The problem posed here is how to cover a protein surface that is greasy in some places and charged in others. The target is a DUF3168 domain-containing protein from Vibrio, and the sequence shown may be one domain of it. The binder is a minibinder of 91 residues.

Target sequence: MSEQLKAWIESLLDIKYQYSMGAWVDNETVQYMCAIYNMGGAPVDVDTRRPRFRILLVGPVNGRQFGATLLSDIELLIQESIDGTVPCGAAAIRAMTEPSGVGYTEENRPFVSVDFQLTY

Starting binder sequence: SLLRKERYKFDGFSFIFELEQDGYGNAIVMALAFPASIKEEDPGDNRIQFLRQVDKKNLSQKEIDEIMSKDSEIIQRMMRGAKKHYLEENN

Modelled complex:
Amino acid sequence: MSEQLKAWIESLLDIKYQYSMGAWVDNETVQYMCAIYNMGGAPVDVDTRRPRFRILLVGPVNGRQFGATLLSDIELLIQESIDGTVPCGAAAIRAMTEPSGVGYTEENRPFVSVDFQLTY
Amino acid sequence: SLLRKERYKFDGFSFIFELEQDGYGNAIVMALAFPASIKEEDPGDNRIQFLRQVDKKNLSQKEIDEIMSKDSEIIQRMMRGAKKHYLEENN
């Protein structure tokens, strides 16, 4: 399920993010990272599963000026979730929140996040 | 899942810290920082998020307590880092 979500994100974004399932390994030579956290889902229903994922887009070390680029990419994913394609095998994808404002990691990288819920 | 939530004040700022662990056992500390004069329930542009990865996986209860203590290195560095960030943004 997270692999299909990764593929969906990757197909939509021009920037070549380094993807990780959960935490990334910080490397100064990698400018852009996308972490996909499995946040769990609603209680299992007999015929429906609704897993929830947190997507973090992370920019360059000391790259405050690139926060707007991350926001633009997050908005593109949200727009696609509203009126575009869905990840392979999902019936639906929904943004659960507006994107966060630009935050910062301990390495002083800008990041933005959004939570998506998939329906299968 | 959310492992721990703490609220601290430091040097004129309020912080909401959340320690979350994903399905792979990876943990992150998320902080929402805002001036102490702003109430937690009031939306506004003065709130900034900070994030720090925890180097250890599958945290024990003792490790959770240590990490989320106000005096922990992680919490102290995040609070001081957030204040520095605010000073640079507003000055």
């Amino acid at each position: 399920m997270s692999e299909q979500l990764k593929a969906w994100i990757e197909s939509l974004l021009d920037i070549k993010y380094q993807y990780s399932m959960g935490a990334w390994v910080d490397n100064e030579t990698v400018q852009y990272m996308c972490a996909i956290y499995n946040m769990g889902g609603a209680p299992v229903d007999v015929d429906t599963r609704r897993p929830r994922f947190r997507i973090l887009l992370v920019g360059p070390v000391n790259g405050r000026q690139f926060g707007a680029t991350l926001l633009s990419d997050i908005e593109l994913l949200i727009q696609e979730s509203i009126d575009g394609t869905v990840p392979c095998g999902a019936a639906a994808i929904r943004a659960m929140t507006e994107p966060s404002g630009v935050g910062y990691t301990e390495e002083n990288r800008p990041f933005v996040s959004v939570d998506f819920q998939l329906t299968y | 899942s959310l492992l721990r939530k703490e609220r601290y004040k430091f040097d004129g700022f309020s912080f909401i810290f959340e320690l979350e662990q994903d399905g792979y056992g990876n943990a992150i500390v998320m902080a929402l920082a805002f001036p102490a004069s702003i109430k937690e329930e009031d939306p506004g542009d003065n709130r900034i998020q900070f994030l720090r990865q925890v180097d250890k996986k599958n945290l024990s209860q003792k490790e959770i307590d240590e990490i989320m203590s106000k005096d922990s290195e992680i919490i102290q560095r995040m609070m001081r880092g957030a204040k520095k960030h605010y000073l640079e943004e507003n000055n």

The target site is built mostly from strands and loops. Its nonpolar and aromatic side chains include M21, W24, Y37, M39, L56, Y104 and F111, while R54 and R64 bring positive charge and E106 negative charge. A binder therefore has to fill the greasy stretches, answer the charges, and satisfy the polar backbone of the exposed strands and loops. The starting binder lays strand 4 (residues 48 to 53) along the target's Y104 to E106, with strands 2 and 3 on one part of the site and helix 2 near R64. Every structure and every verdict on binding below comes from computation; nothing was measured. Each trial is compared with the baseline, meaning the best design so far.

Trial 1 makes the substitution L51->M in the middle of strand 4. L51 packs against the target's L56 and F111, and its backbone pairs with Y104 and E106. What L51->M produces, where the target is concerned, is predicted to be essentially unaltered binding, so the baseline stays as it was. M51 keeps the backbone pairing and the old packing, and also touches W24 and T105. Both side chains are nonpolar and similar in size, which probably explains why one stands in for the other.

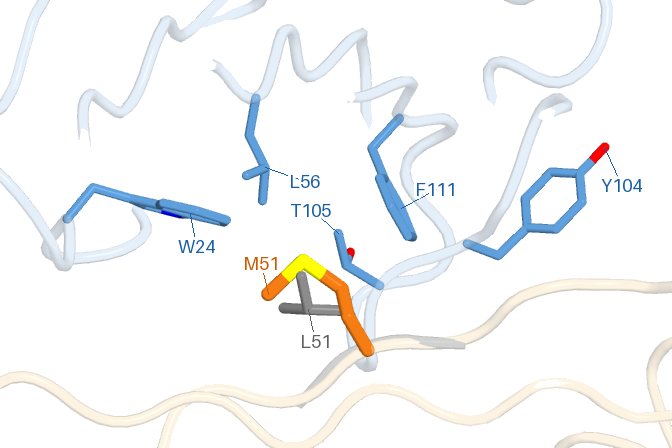
Close-up of L51->M, with the old side chain gray, the new one orange and the target's residues, including W24, L56, Y104, T105 and F111, blue. The close-ups each come from a single predicted structure, whose polar contacts are dashed; a bond that most other predictions lack is treated as absent in the text.

Trial 2 turns to the neighboring residue with F50->Y. F50 rests its ring on the target's Y104. Our calculations indicate that F50->Y favors complex formation with the target, and Y50 enters the baseline. The new side chain still packs on Y104 and now also meets T105 and E106, while the binder's E89 gains packing on Y104. A likely reason is that tyrosine keeps the aromatic ring and adds a polar hydroxyl, which suits a patch that is part aromatic and part polar.

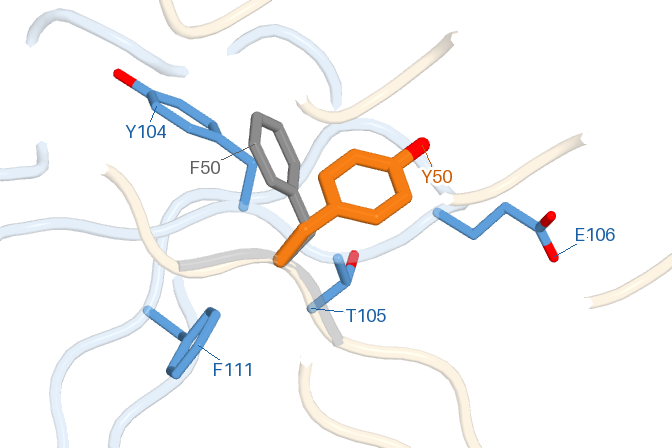
Close-up of F50->Y beside the target's Y104, T105, E106 and F111.

Trial 3 combines E20->K on strand 2 with E89->D on helix 2. E20 forms a salt bridge with the target's R54 and packs on M39; E89 forms a salt bridge with R64 and also hydrogen-bonds to and packs on Y104. For the binder carrying E20->K/E89->D, the predicted association with the target is disfavored relative to the baseline, which is kept. D89 retains all the contacts of E89, whereas K20 places a positive charge near the positive R54. That repulsion is the likelier cause, though the two substitutions were not tested apart.

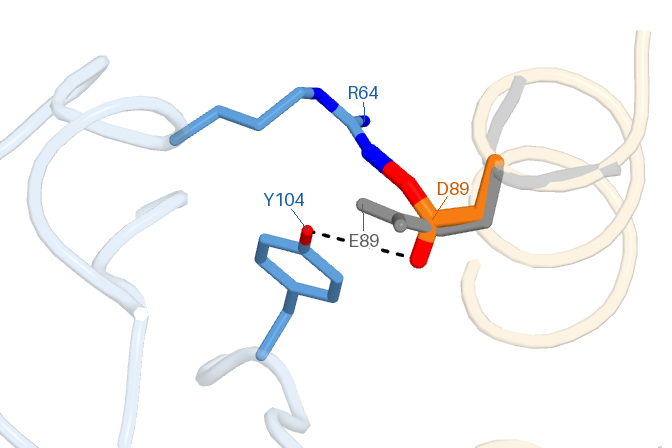
Close-up of E89->D beside the target's R64 and Y104.

Trial 4 is H85->I on helix 2. H85 packs on the target's Y104 and hydrogen-bonds to N108. Judged against the baseline, the H85->I variant's predicted hold on the target is neither firmer nor looser, and H85 remains. I85 still packs on Y104 but gives up the hydrogen bond to N108. Elsewhere, the binder's Y24 gains a hydrogen bond to the target's S2, and I48 loses its packing on Y104. The bond to N108 seems to be one the interface can spare.

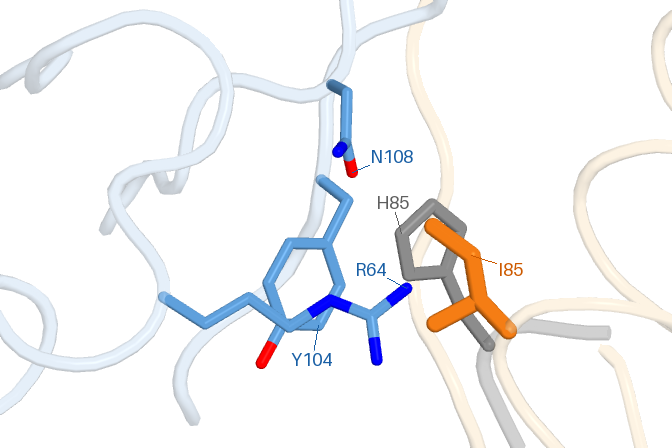
Close-up of H85->I beside the target's R64, Y104 and N108.

Trial 5 is Q49->D on strand 4. Q49 pairs with the target's Y104 backbone to backbone, and its side chain lies against F111. What Q49->D produces, where the target is concerned, is, by prediction, much the same binding, and the baseline does not change. D49 keeps the backbone pairing but loses the packing on F111. Since any side chain can leave that backbone bond in place, the pairing may matter more here than what the side chain touches.

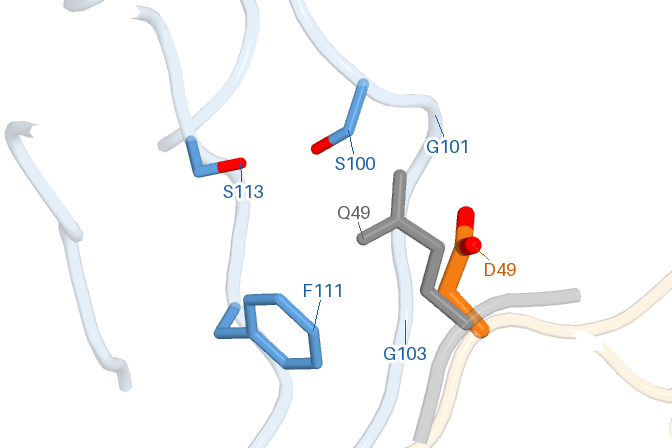
Close-up of Q49->D beside the target's S100, G101, G103, F111 and S113.

Trial 6 joins L51->D on strand 4 to R77->Q on helix 2. L51 packs on the target's T105 and F111 as well as pairing through its backbone, and R77 forms a salt bridge with E106. Our calculations indicate that L51->D/R77->Q strongly disfavors complex formation with the target, and the baseline stands. The model finds no dependable placement for this variant, so its new contacts cannot be read. A charged aspartate is a poor match for the nonpolar surroundings of position 51, and glutamine cannot supply the charge of R77. Either change could be responsible.

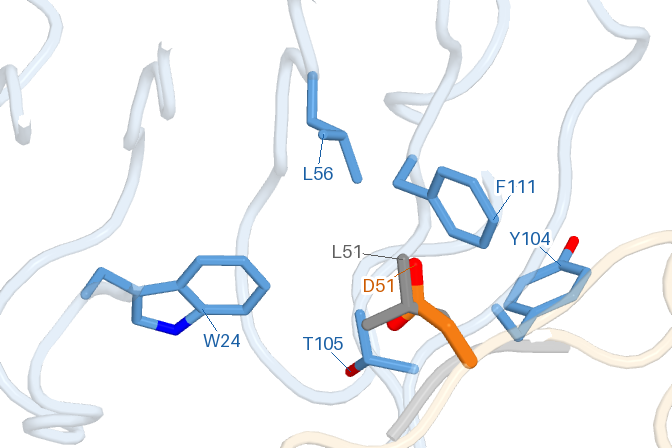
Close-up of L51->D, laid onto the earlier design's pose, near the target's W24, L56, Y104, T105 and F111.

Trial 7 pairs N26->T on strand 3 with R52->K on strand 4. N26 packs on the target's A23, while R52 packs on E106 and forms a salt bridge with it. For the binder carrying N26->T/R52->K, the association with the target is predicted to be heavily disfavored relative to the baseline, which is retained. Again no trustworthy pose emerges. Lysine keeps the positive charge of arginine, so charge alone does not account for the drop, and the contacts do not show which substitution is to blame.

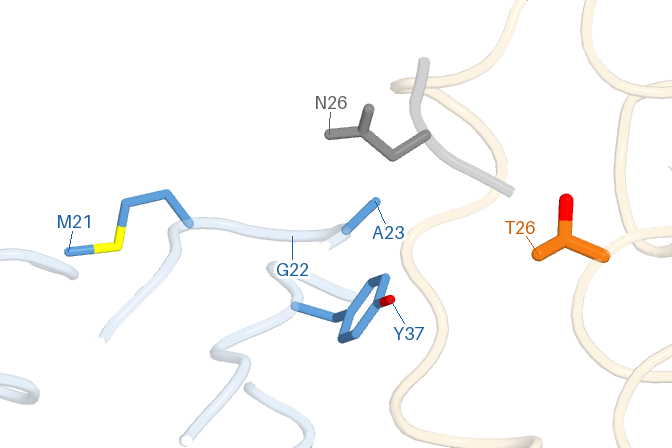
Close-up of N26->T, laid onto the earlier design's pose, near the target's M21, G22, A23 and Y37.

Trial 8 introduces Q53->P at the end of strand 4 and V54->K in the loop that follows. Q53 packs on the target's A23 and W24, and its side chain hydrogen-bonds to the backbone of W24; V54 has no steady contact with the target. Judged against the baseline, the Q53->P/V54->K variant's predicted hold on the target is far looser, and neither change is kept. With no reliable pose to inspect, the cause stays open, but proline cannot make the side-chain hydrogen bond that glutamine makes.

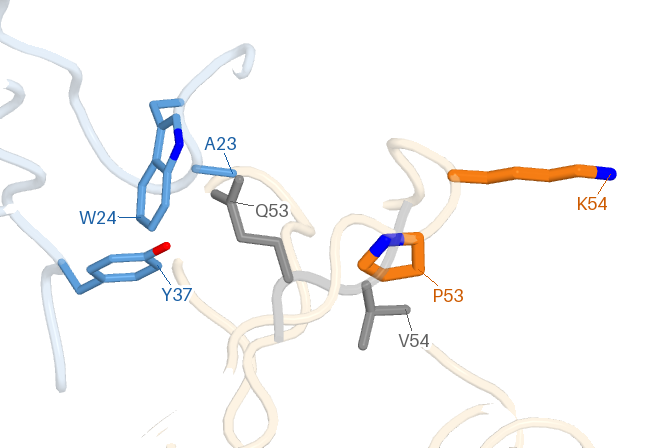
Close-up of Q53->P/V54->K, laid onto the earlier design's pose, near the target's A23, W24 and Y37.

Trial 9 combines L51->V with H85->F. The baseline's L51 packs on the target's T105 and F111 and pairs through its backbone; H85 packs on Y104 and hydrogen-bonds to N108. What L51->V/H85->F produces, where the target is concerned, is predicted to be weaker binding, and the baseline holds. V51 keeps its listed contacts, and F85 packs on both Y104 and N108. The binder's D22 and N26 even pick up packing on N38 and G22. The contacts therefore do not explain the loss, and neither substitution can be singled out.

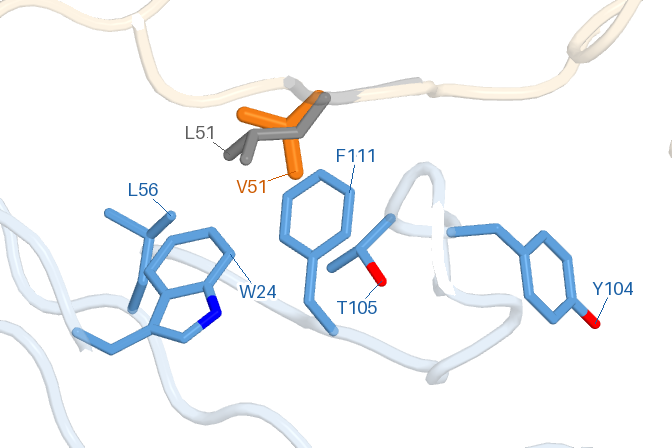
Close-up of L51->V beside the target's W24, L56, Y104, T105 and F111.

Trial 10 is G23->L, in the loop after strand 2. G23 pairs backbone to backbone with the target's N38 and has no side chain to offer. Our calculations indicate that G23->L favors complex formation with the target, and L23 joins Y50 in the baseline. The backbone pairing survives, and the leucine packs on N38 and G40, although E89 loses its packing on Y104. The gain probably comes from nonpolar surface added where glycine had none.

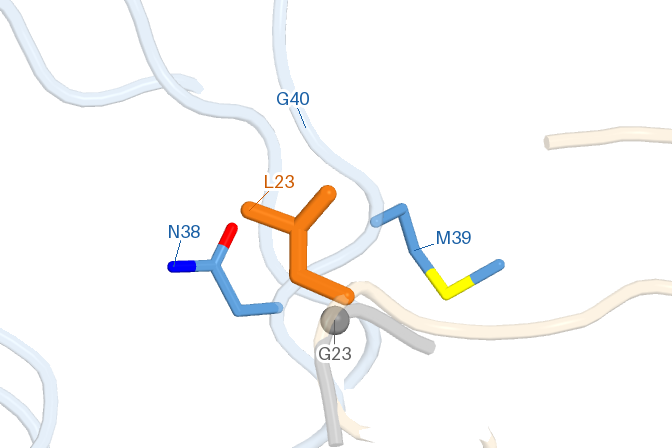
Close-up of G23->L beside the target's N38, M39 and G40.

Trial 11 returns to strand 4 with Q49->V. In the current baseline, Q49's listed contact is its backbone pairing with the target's Y104. For the binder carrying Q49->V, the predicted association with the target is on par with the baseline, and Q49 stays. V49 keeps the pairing and packs on F111; E89 regains packing on Y104, while N26 loses its touch on A23. As with aspartate, the backbone bond persists, which may be why the side chain matters little.

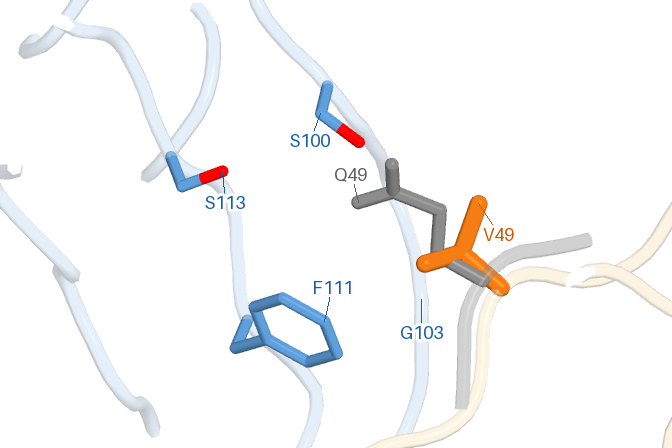
Close-up of Q49->V beside the target's S100, G103, F111 and S113.

Trial 12 is Q53->W. Q53 packs on the target's A23 and W24 and hydrogen-bonds through its side chain to the backbone of W24. Judged against the baseline, the Q53->W variant's predicted hold on the target is looser, and Q53 is kept. W53 still packs on W24 but loses A23 and the hydrogen bond, while E89 gains packing on Y104. The larger aromatic surface apparently does not repay the lost polar contact.

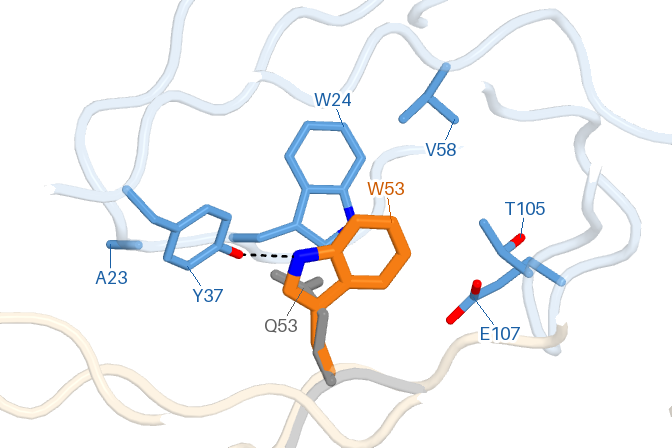
Close-up of Q53->W beside the target's A23, W24, Y37, V58, T105 and E107.

Trial 13 joins D22->T on strand 2 to Q53->I. D22 packs on the target's Y37, and Q53 makes the contacts just described. What D22->T/Q53->I produces, where the target is concerned, is predicted to be much weaker binding, so the baseline is unchanged. T22 packs on Y37 and M39, and N26 gains a backbone pairing with G22. I53, however, keeps only W24, and L23 loses G40. The missing hydrogen bond at position 53 may contribute, but the share due to D22->T is unknown.

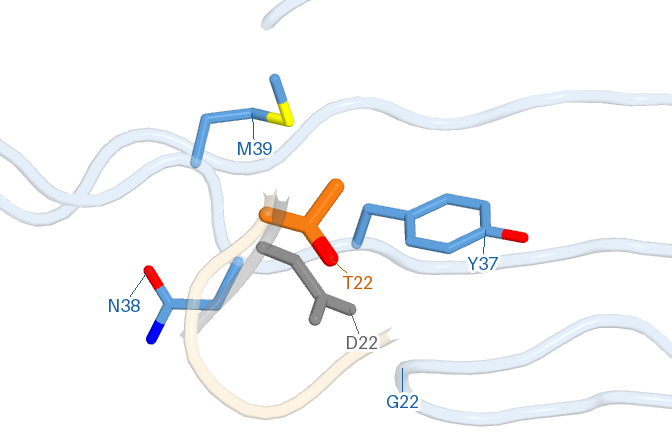
Close-up of D22->T beside the target's G22, Y37, N38 and M39.

Trial 14 is E88->Y on helix 2. E88 forms a salt bridge with the target's R64, and its backbone hydrogen-bonds to the same residue. Our calculations indicate that E88->Y is neutral toward complex formation with the target, and E88 stays in place. Y88 packs on R64 instead, and E89 gains packing on Y104. The neighboring E89 also carries a negative charge to R64, which may be why losing one of the two acids costs so little.

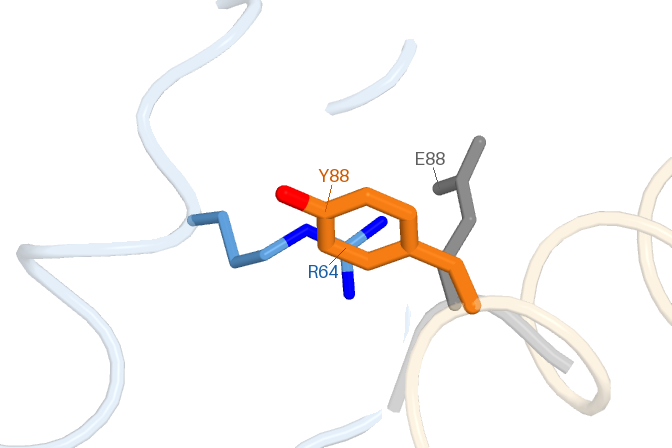
Close-up of E88->Y beside the target's R64.

Trial 15 is Q53->V, again at the position that packs on the target's A23 and W24 and hydrogen-bonds to the backbone of W24. For the binder carrying Q53->V, the predicted association with the target is disfavored relative to the baseline, which keeps its glutamine. V53 still packs on both A23 and W24, so the listed loss is the hydrogen bond alone. A nonpolar side chain cannot make that bond, and this is the likely cost.

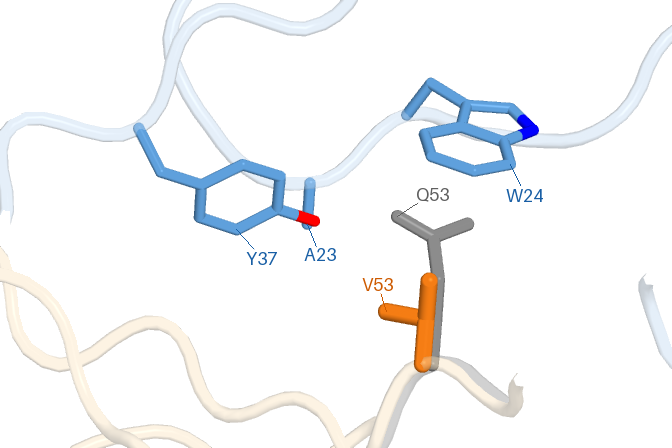
Close-up of Q53->V beside the target's A23, W24 and Y37.

Trial 16 tests Q53->P without any change at V54. The glutamine's contacts with A23 and W24 are again what is at stake. Judged against the baseline, the Q53->P variant's predicted hold on the target is far looser, and the baseline stands. P53 packs on W24 only, without A23 or the hydrogen bond, though E89 gains packing on Y104. Proline alone is thus enough for a large predicted loss, perhaps because its ring also restricts the strand's backbone.

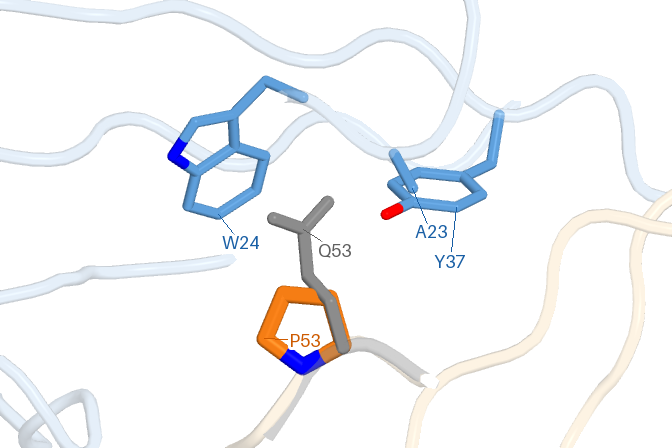
Close-up of Q53->P beside the target's A23, W24 and Y37.

Trial 17 is R52->M on strand 4. R52 packs on the target's E106 and forms a salt bridge with it. What R52->M produces, where the target is concerned, is, by prediction, unaltered binding, and R52 remains. M52 still packs on E106 but cannot make the salt bridge. The binder's R77 also pairs with E106, which may soften the loss.

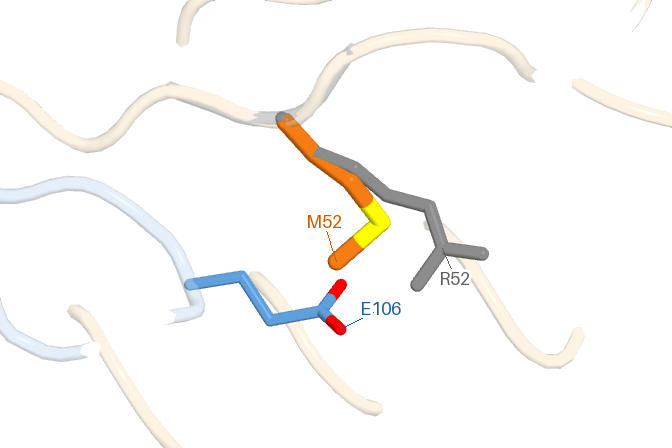
Close-up of R52->M beside the target's E106.

Trial 18 combines Y24->E, in the loop after strand 2, with H85->S on helix 2. Y24 makes only faint contact with the target's S2 and N38; H85 packs on Y104 and hydrogen-bonds to N108. Our calculations indicate that Y24->E/H85->S favors complex formation with the target, and both substitutions enter the baseline. E24 grazes M21, and S85 keeps packing on Y104 without the bond to N108. These contacts do not account for the gain, and it cannot be assigned to either substitution.

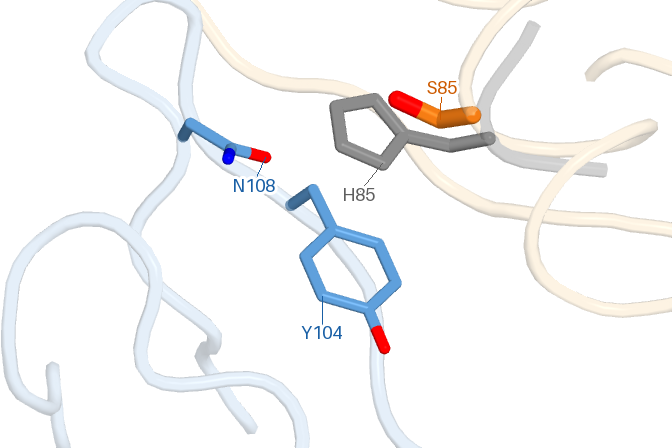
Close-up of H85->S beside the target's Y104 and N108.

Trial 19 puts L51->M and R52->M together on strand 4. L51 packs on the target's L56, T105 and F111 and pairs through its backbone with Y104 and E106, while R52 packs on E106 and forms a salt bridge with it. For the binder carrying L51->M/R52->M, the predicted association with the target is on par with the baseline, which is kept. M51 retains those contacts and adds W24; M52 keeps its packing but not the salt bridge. The preserved backbone pairing and nonpolar packing probably hold the balance.

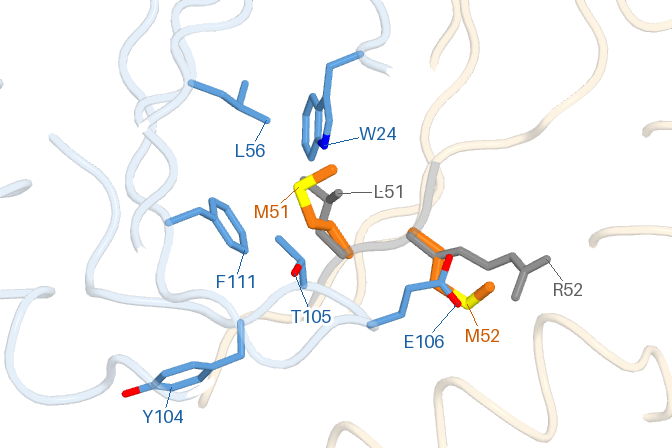
Close-up of L51->M/R52->M beside the target's W24, L56, Y104, T105, E106 and F111.

The best design overall is the baseline left by trial 18, which carries F50->Y, G23->L, Y24->E and H85->S. It is predicted to bind far better than the starting design, with a confidently modelled interface.

Final binder sequence: SLLRKERYKFDGFSFIFELEQDLEGNAIVMALAFPASIKEEDPGDNRIQYLRQVDKKNLSQKEIDEIMSKDSEIIQRMMRGAKKSYLEENN

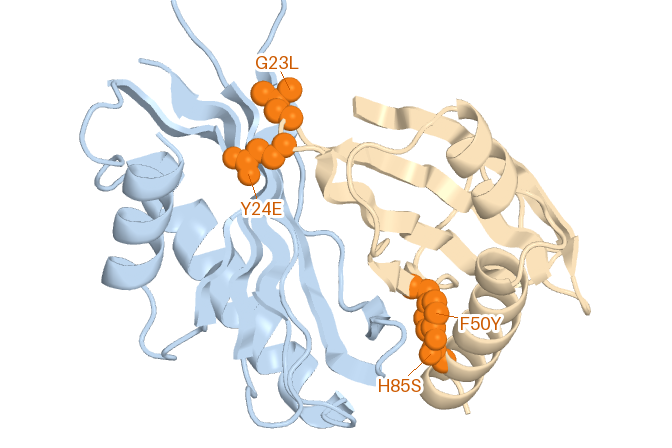
The whole final complex, with the target pale blue, the binder pale orange, and the side chains that differ from the start shown as orange spheres.

What this target wants, as far as the predictions show, is a strand laid along Y104 to E106 with side chains matched to each patch. Position 51 favors a nonpolar residue: leucine and methionine serve equally well, while aspartate appeared in a variant that did far worse, alongside a change at R77. Position 50 favors tyrosine over phenylalanine beside Y104, T105 and E106. Position 53 favors glutamine, which reaches the backbone of W24; tryptophan and valine are predicted to be worse, proline far worse, and isoleucine did badly in company with D22->T. In the loop, position 23 favors leucine against N38 and G40.

Charge calls for more caution. An acid at position 20 suits R54, and lysine there is best avoided, although it was tried only together with E89->D. Acids on helix 2 answer R64, yet E88 can be replaced by tyrosine without predicted cost. The salt bridge from R52 to E106 also looks dispensable when methionine takes its place. Position 49 tolerates aspartate or valine while its backbone stays paired with Y104. Position 85 does not need its bond to N108, but whether serine there or glutamate at position 24 brought the last improvement remains open.